Q: The target is Tat pathway signal sequence protein, from leotiomyceta: MTTFEQHELFAAPPSAEADQAWGSLMPYGDGFINVNNSQALGLPPGIQSPEGELYDVSMFHQLHCLMRIRETLFITKFALNHTNAKKIDETLIEPSMRHIYHCFDYIRQALMCAGDLTLEWPKTEKNGRRFAVDGWGVSHQCRSWEAISDYMAQNRKQP

The starting minibinder is: MEILTEEKAVEIMKKEGVSPETIEQFRKFVRQVSPEFQDKNAGSEDYQLFLRFLLRQYLSSLLRD

Predicted complex (target, then binder):
Amino acid sequence: MTTFEQHELFAAPPSAEADQAWGSLMPYGDGFINVNNSQALGLPPGIQSPEGELYDVSMFHQLHCLMRIRETLFITKFALNHTNAKKIDETLIEPSMRHIYHCFDYIRQALMCAGDLTLEWPKTEKNGRRFAVDGWGVSHQCRSWEAISDYMAQNRKQP
Amino acid sequence: MEILTEEKAVEIMKKEGVSPETIEQFRKFVRQVSPEFQDKNAGSEDYQLFLRFLLRQYLSSLLRD
């Protein structure tokens, strides 16, 4: 049982310290693991390596994606403020930016709480190469969206 | 950690096998940053984060999408 609390570094704008904190979430191997019994698990072939077959753990792929989105937001803001265009007045977007940083921290905690350990395999490229993982076609055990929607409809605030 | 520069980032990308065409796109993006800012602020924290994050974007497509 973990209660979500705001974590100052993860909820902060990018900085050297914040980047270090976010980077520390990734284990050695960047979320890829060796699976010795992949055929017994019914998995398609993984990435071939000297130690066996490598698979990407979905939670770390998800964290990777969240980190890249956060970094892209910074890159875009920096570029807009430091090209030959007029500087954007941050007071016009500041309330939205504080909310966005909160959202990164909140979603990070949700991803870590869910702990999706589904194993992902490389896609087959047109030339037959199996190296990059995009996560598509991989089945997950999920709650029923229909059941969730029904629950929300049955329990909504009455007019 | 040592100061990251455009040239050092390009060296890293070459070592990791990024194509010359992609490296040229990286250079064009970096050079769109105002020359006045680059000259005066090469060691600033924000510029270092910009270069690190941009380099990371160009490297991350090698294994993950």

A: All structures and outcomes here are computed predictions, plausible but unverified by measurement.

Q: Were the binder to carry D46P, Y47Q, F50L and R56P, how would it fare?

A: Likely worse, so the starting design remains the incumbent. Binder D46, Y47 and F50 originally rest on target F78, and binder R56 forms salt bridges with target D19 and E71. The variant cannot be placed reliably. Two prolines may disrupt the binder's third helix, though no mutation is tested alone.

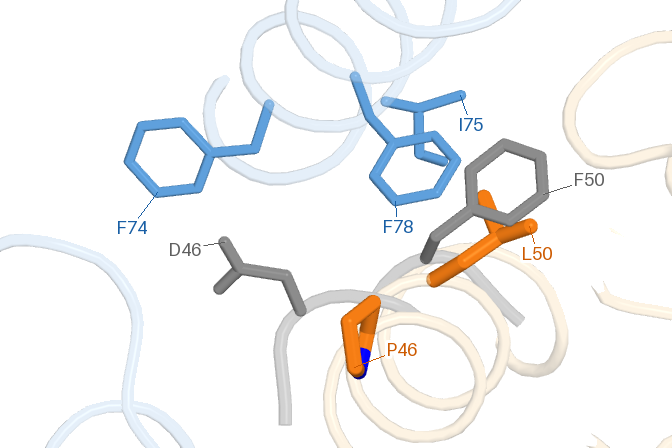
F50L and D46P beside target F74, I75 and F78, with old side chains gray, new ones orange and target residues blue. Here and below, any dashes link polar atoms that lie close in one sampled model; the text counts only contacts that most of the models share.

Q: True or false: the E45R, L63F variant binds less tightly than the incumbent.

A: False; predicted binding is roughly equal, and neither is kept. Binder R45 turns a like-charge pairing with target E17 into a salt bridge but gives up target S15 and A16, perhaps an even trade. Binder F63, like the leucine, lies against target F131 and hydrogen-bonds to V133 through the backbone.

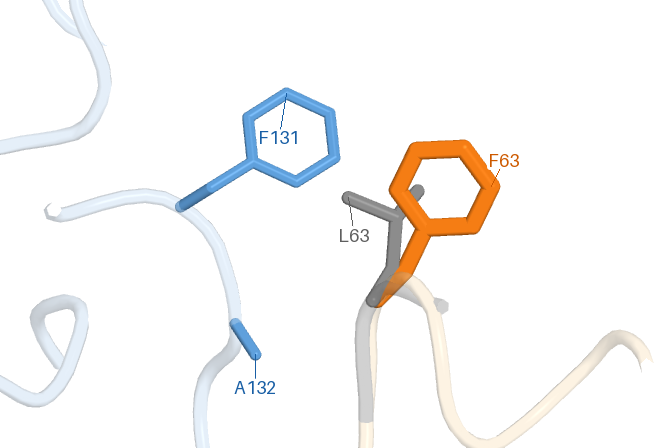
L63F beside target F131 and A132.

Q: How do L49F, F50L, F53A and L62N affect the bound state?

A: It is predicted to be destabilised, so they are dropped. Binder F53 spans target P14, D19, E71, F74 and I75. Alanine probably leaves a hollow there, but with four mutations and no trustworthy pose, the cause is uncertain.

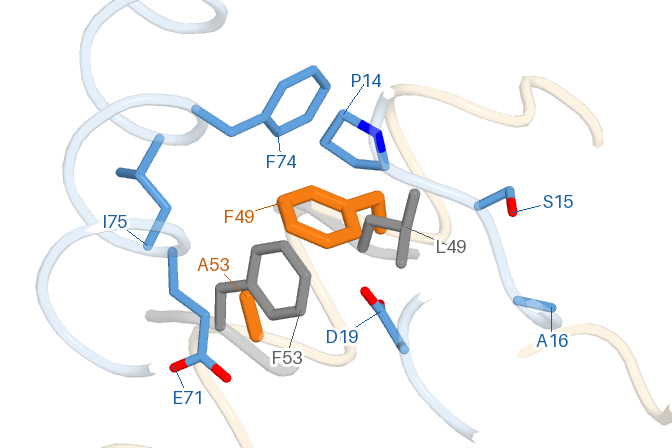
L49F and F53A near target P14, S15, F74 and I75.

Q: Do S34A and L63Y strengthen or weaken the complex?

A: They likely strengthen it, and both carry forward. Binder position 34 exchanges a backbone hydrogen bond with target H82 for packing against F78, a ring that suits alanine's methyl group. Binder Y63 leaves target F131 and V133 and only grazes F32, while binder D65 gains a backbone hydrogen bond to target H61. Either mutation could be responsible.

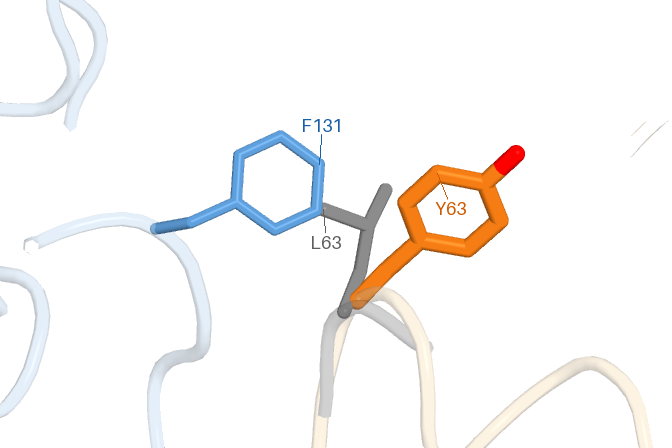
L63Y beside target F131.

Q: Weaker or stronger: the binder with S60H and L62V?

A: Weaker, by prediction, so the incumbent stays. Binder S60 only brushes target H64 and R68, and binder L62 has no lasting contact. The variant's placement is uncertain; histidine may crowd the site, or valine may suit the helix less well.

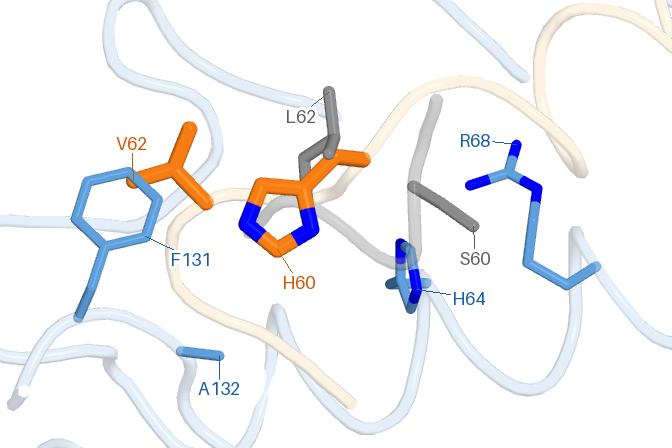
S60H and L62V laid onto the earlier design's pose, near target H64, R68, F131 and A132.

Q: Are F50D and Q57D expected to enhance or reduce affinity?

A: They are expected to reduce it greatly and are discarded. Binder F50 covers target I75 and F78, while binder Q57 hydrogen-bonds to target T72 and the R68 backbone. No dependable pose emerges, but pressing a charged aspartate onto that greasy patch is probably costly.

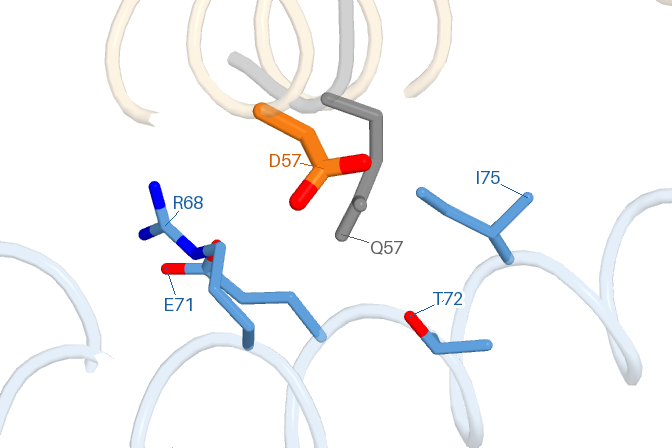
Q57D near target R68, E71, T72 and I75.

Q: How would a binder carrying F50L and L54E fare against the incumbent?

A: Likely on par, so nothing changes. Binder L50 still reaches target I75 and F78, and binder E54 still leans on I75, presumably through its carbon stem. Binder Y47 loses target F78 as binder F29 gains target A79.

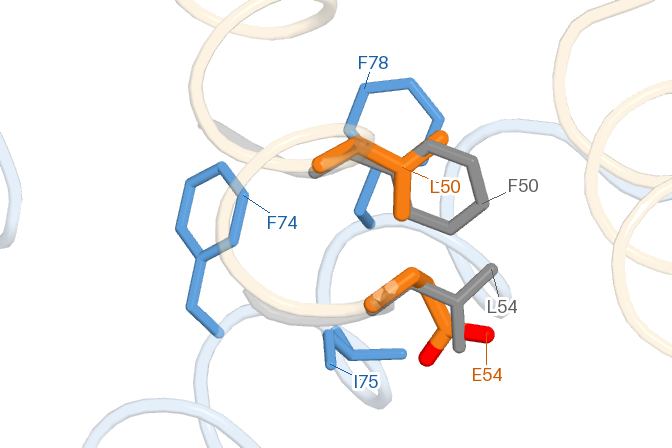
F50L and L54E beside target F74, I75 and F78.

Q: True or false: E45P, L54I, R56K and R64H together loosen binding.

A: True, binding is predicted to loosen, and none is kept. Binder R64 forms salt bridges with target D30 and D56 and nestles against target F32, H61 and H64. A shorter, mostly neutral histidine is unlikely to match that, though the new contacts are unresolved and the other mutations may contribute.

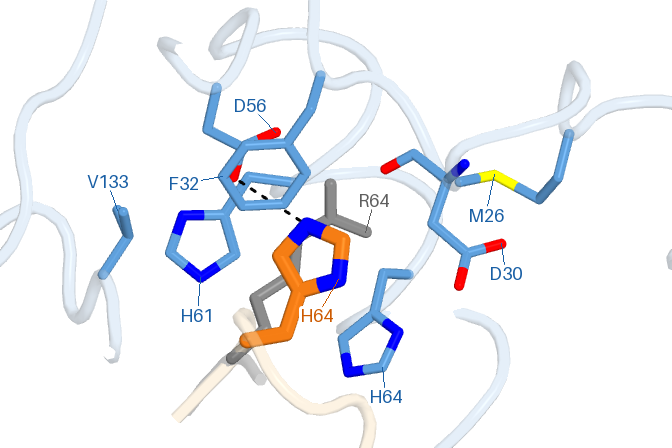
R64H among target D30, F32, D56, H61 and H64.

Q: How would you characterise the impact of L49V and D65Q on the bound state?

A: The modelled bound state is destabilised, so the incumbent holds. The shorter binder V49 keeps target S15 and F74 but misses P14, and binder D46 and Y47 lose target F74 and F78 respectively. That thinner packing may outweigh new hydrogen bonds from binder Q65 to target K123 and V133.

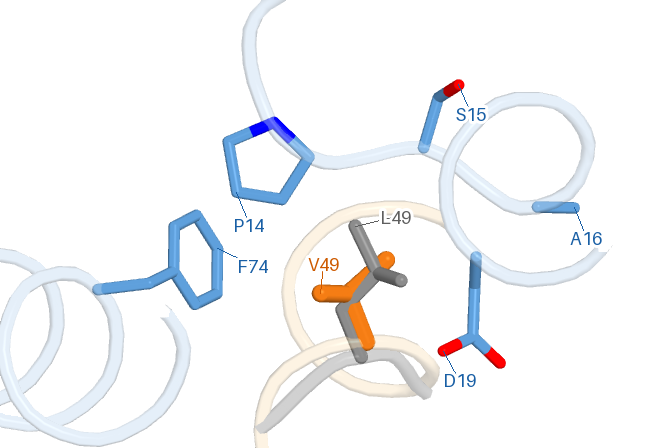
L49V near target P14, S15 and F74.

Q: Do F50L and Q57P strengthen or weaken the complex?

A: They are predicted to strengthen it, making a new incumbent. Binder L50 retains target I75 and F78, while binder P57 surrenders the hydrogen bonds to target R68 and T72. Binder E45 and Y63 pick up target S15 and I47 respectively, but other contacts vanish. The contacts do not readily explain the gain, especially with proline in a helix.

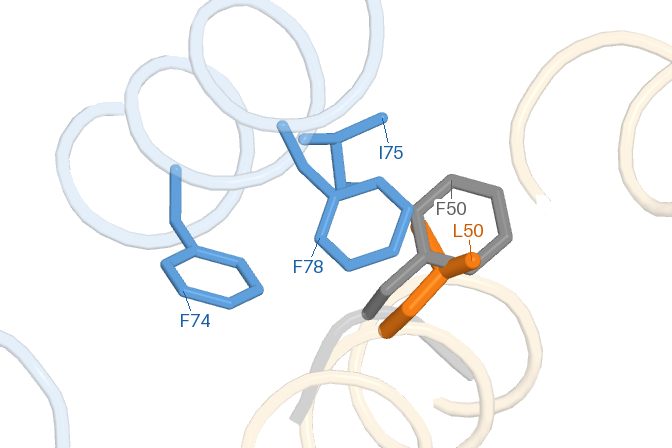
F50L beside target F74, I75 and F78.

Q: With F37Y and L50A, is binding weaker or stronger?

A: Likely weaker, so both are dropped. Binder Y37 moves from target F78 to a hydrogen bond with H82, and binder A50 keeps target F78 but falls short of I75. Alanine may be too small to cover this patch.

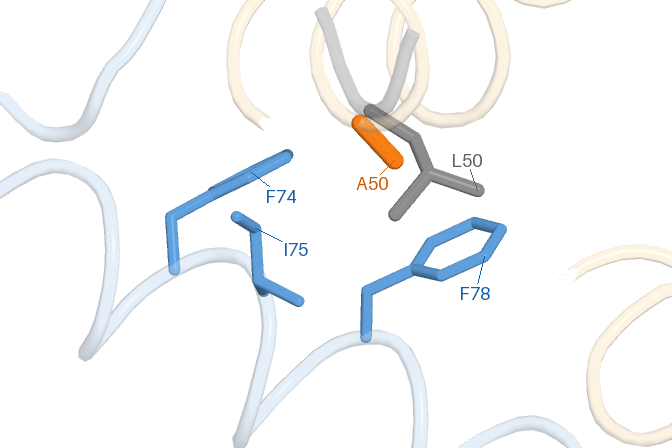
L50A beside target F74, I75 and F78.

Q: Should P57L and D65Y be affinity-enhancing or affinity-reducing?

A: They are expected to be enhancing, and both are adopted. Binder L57, like the proline, only skims target R68, but leucine generally suits helices better. Binder Y65 replaces a salt bridge to target K123 with packing against K123 and D134, and adds a backbone hydrogen bond to H61. Removing a negative charge near D134 may help, as may binder Y63's new hydrogen bond to target D30.

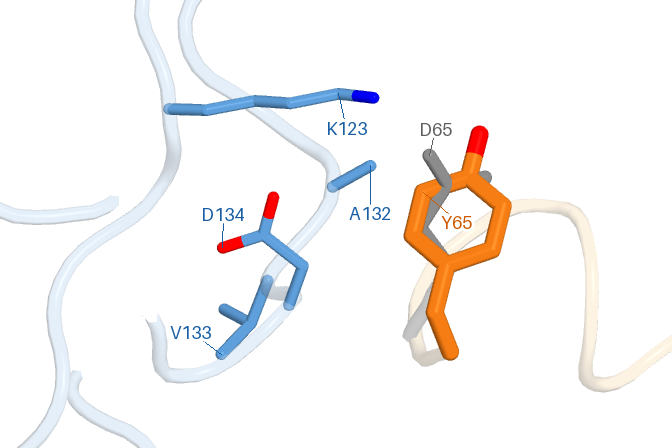
D65Y near target K123, V133 and D134.

Q: Were the binder to carry Q32E, A42P, L50F and L55E, how would it compare?

A: Likely better, and all four join the incumbent. Binder E32, P42 and E55 make no persistent target contact. Binder F50 covers target I75 and F78 as leucine does, while binder F37 and Y47 regain target H82 and F78 respectively. The larger ring may organise this cluster, but the round does not isolate it, and leucine serves well in some earlier variants.

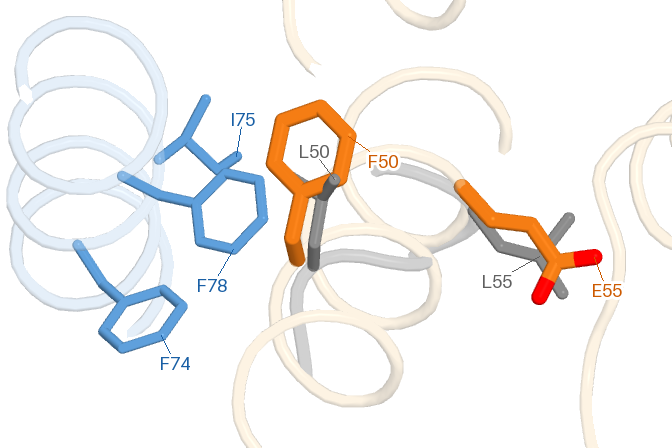
L50F and L55E, shown with target F74, I75 and F78.

Q: True or false: the F29L, V33T, A34V, F53Q variant binds less tightly.

A: True, far less tightly by prediction, and it is set aside. Binder Q53 hydrogen-bonds to target D19 and still meets E71, F74 and I75, but loses P14. Binder L29 lets go of target I75, and binder F37 of target F78 and H82. Lost aromatic packing at several positions is a plausible cause.

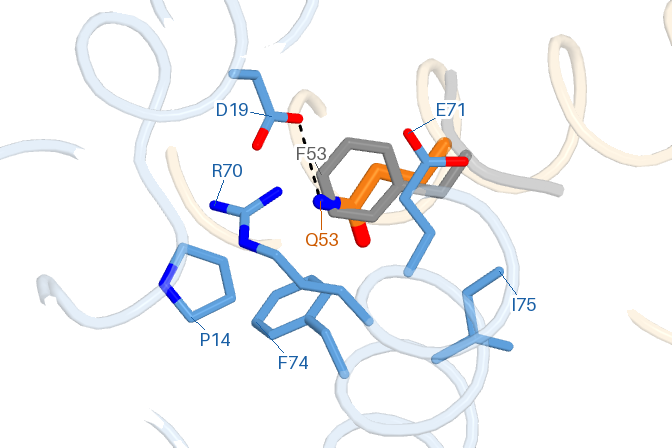
F53Q among target P14, D19, E71, F74 and I75.

Q: What do F37E and L59A do to the bound state?

A: Its computed stability is about unaltered, so the incumbent stays. Binder E37 hardly reaches target H82, whereas phenylalanine lies against both F78 and H82; binder position 59 has no steady contact either way. The ring may be dispensable, or new packing of binder E45 and L57 against target S15 and R68 may compensate.

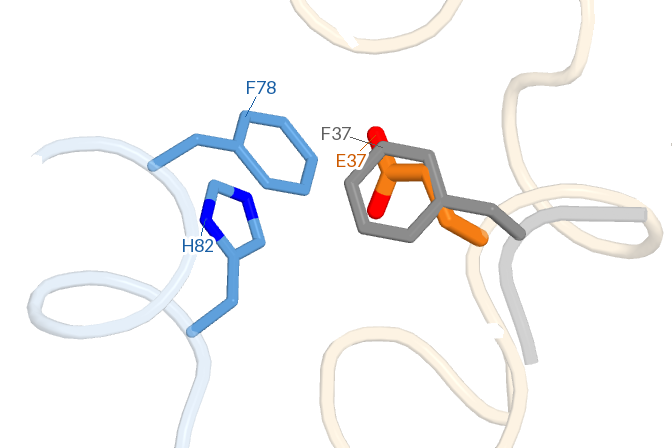
F37E beside target F78 and H82.

Q: Do D46I and R56F strengthen or weaken the complex?

A: They likely weaken it severely, and neither is kept. Binder I46 preserves the packing against target F74 and F78. Binder F56 still rests on target R68 but cannot form arginine's salt bridges with D19 and E71, which is probably the greater loss.

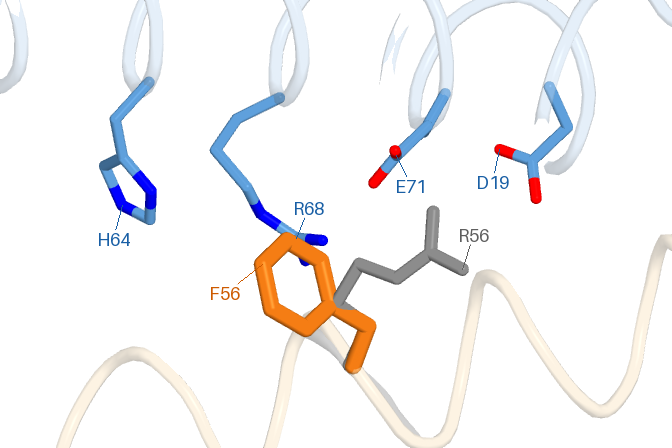
R56F near target D19, R68 and E71.

Q: Weaker or stronger: the binder with L49Y and L54S?

A: Much weaker, as modelled, so both are discarded. Binder Y49 keeps leucine's contacts and adds hydrogen bonds to the target's S15 and A16 backbone, but binder E45 loses its bond to A16. Binder S54 nearly loses target I75, and binder R56 slips off target R68. Tyrosine may crowd its neighbours, or serine may leave I75 poorly covered.

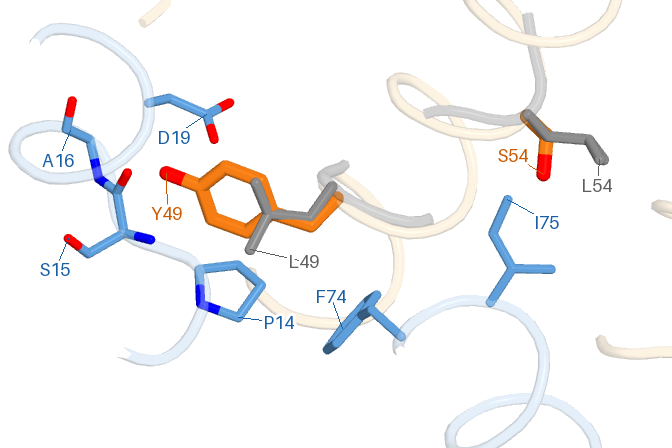
L49Y and L54S near target P14, S15, A16, F74 and I75.

Q: Are D46E, R52K, Y63L and Y65D expected to raise or lower affinity?

A: They are expected to lower it, leaving the incumbent in place. Binder K52 and D65 gain salt bridges with target D19 and K123 respectively. However, binder L63 loses target D30 and F32, binder D65 loses target H61 and D134, and binder E46 loses target F74. The tyrosines' broad contacts may be worth more than the added charge pairs.

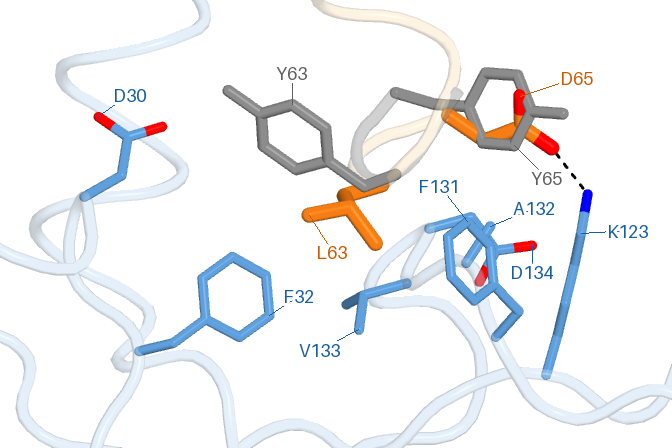
Y65D and Y63L near target D30, F32, K123, F131 and D134.

Q: How would the binder fare with V18A and S60E?

A: Likely worse, so neither carries forward. Binder position 18 makes no regular contact before or after. Binder E60 presses on target H64 and R68 more than serine does, but brings its negative charge near target D30, which may repel it.

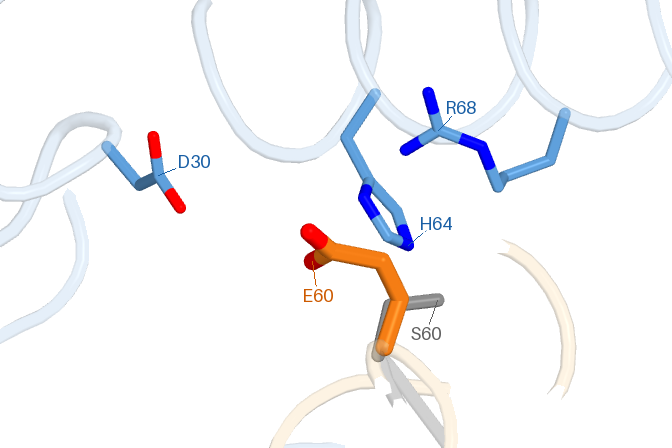
S60E near target D30, H64 and R68.

Q: Which design is best overall?

A: The incumbent from round thirteen, predicted to bind far better than the start, with a confidently modelled interface. It carries Q32E, S34A, A42P, L55E, Q57L, L63Y and D65Y: MEILTEEKAVEIMKKEGVSPETIEQFRKFVREVAPEFQDKNPGSEDYQLFLRFLERLYLSSLYRY

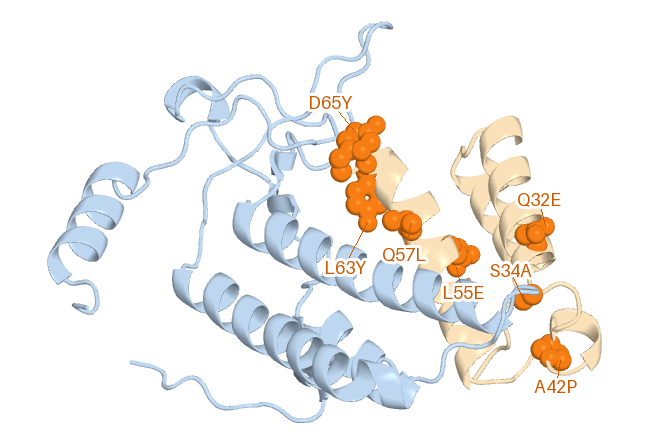
The final complex, with the target pale blue, the binder pale orange and side chains that differ from the start as orange spheres.

Q: What does this target want from a binder?

A: The predictions favor hydrophobic cover over target F74, I75 and F78. On the binder, that means phenylalanine at 53, leucine at 49, phenylalanine or leucine at 50, and a side chain at 54 long enough to reach target I75. Binder F29, V33 and A34 line this patch, while F37 appears replaceable.

They also favor two binder arginines: R56 for target D19 and E71, and R64 for target D30 and D56. At the binder's tail, tyrosines at 63 and 65 combine ring packing with hydrogen bonds to target D30 and K123, while their backbone pairs with target V133.

They lean against small or charged residues at binder position 50, small or polar ones at 53, and histidine or glutamate at 60. Proline in the third helix appears in both better and worse designs, and added hydrogen bonds or salt bridges do not guarantee a gain. Since every round combines mutations, each preference remains an inference.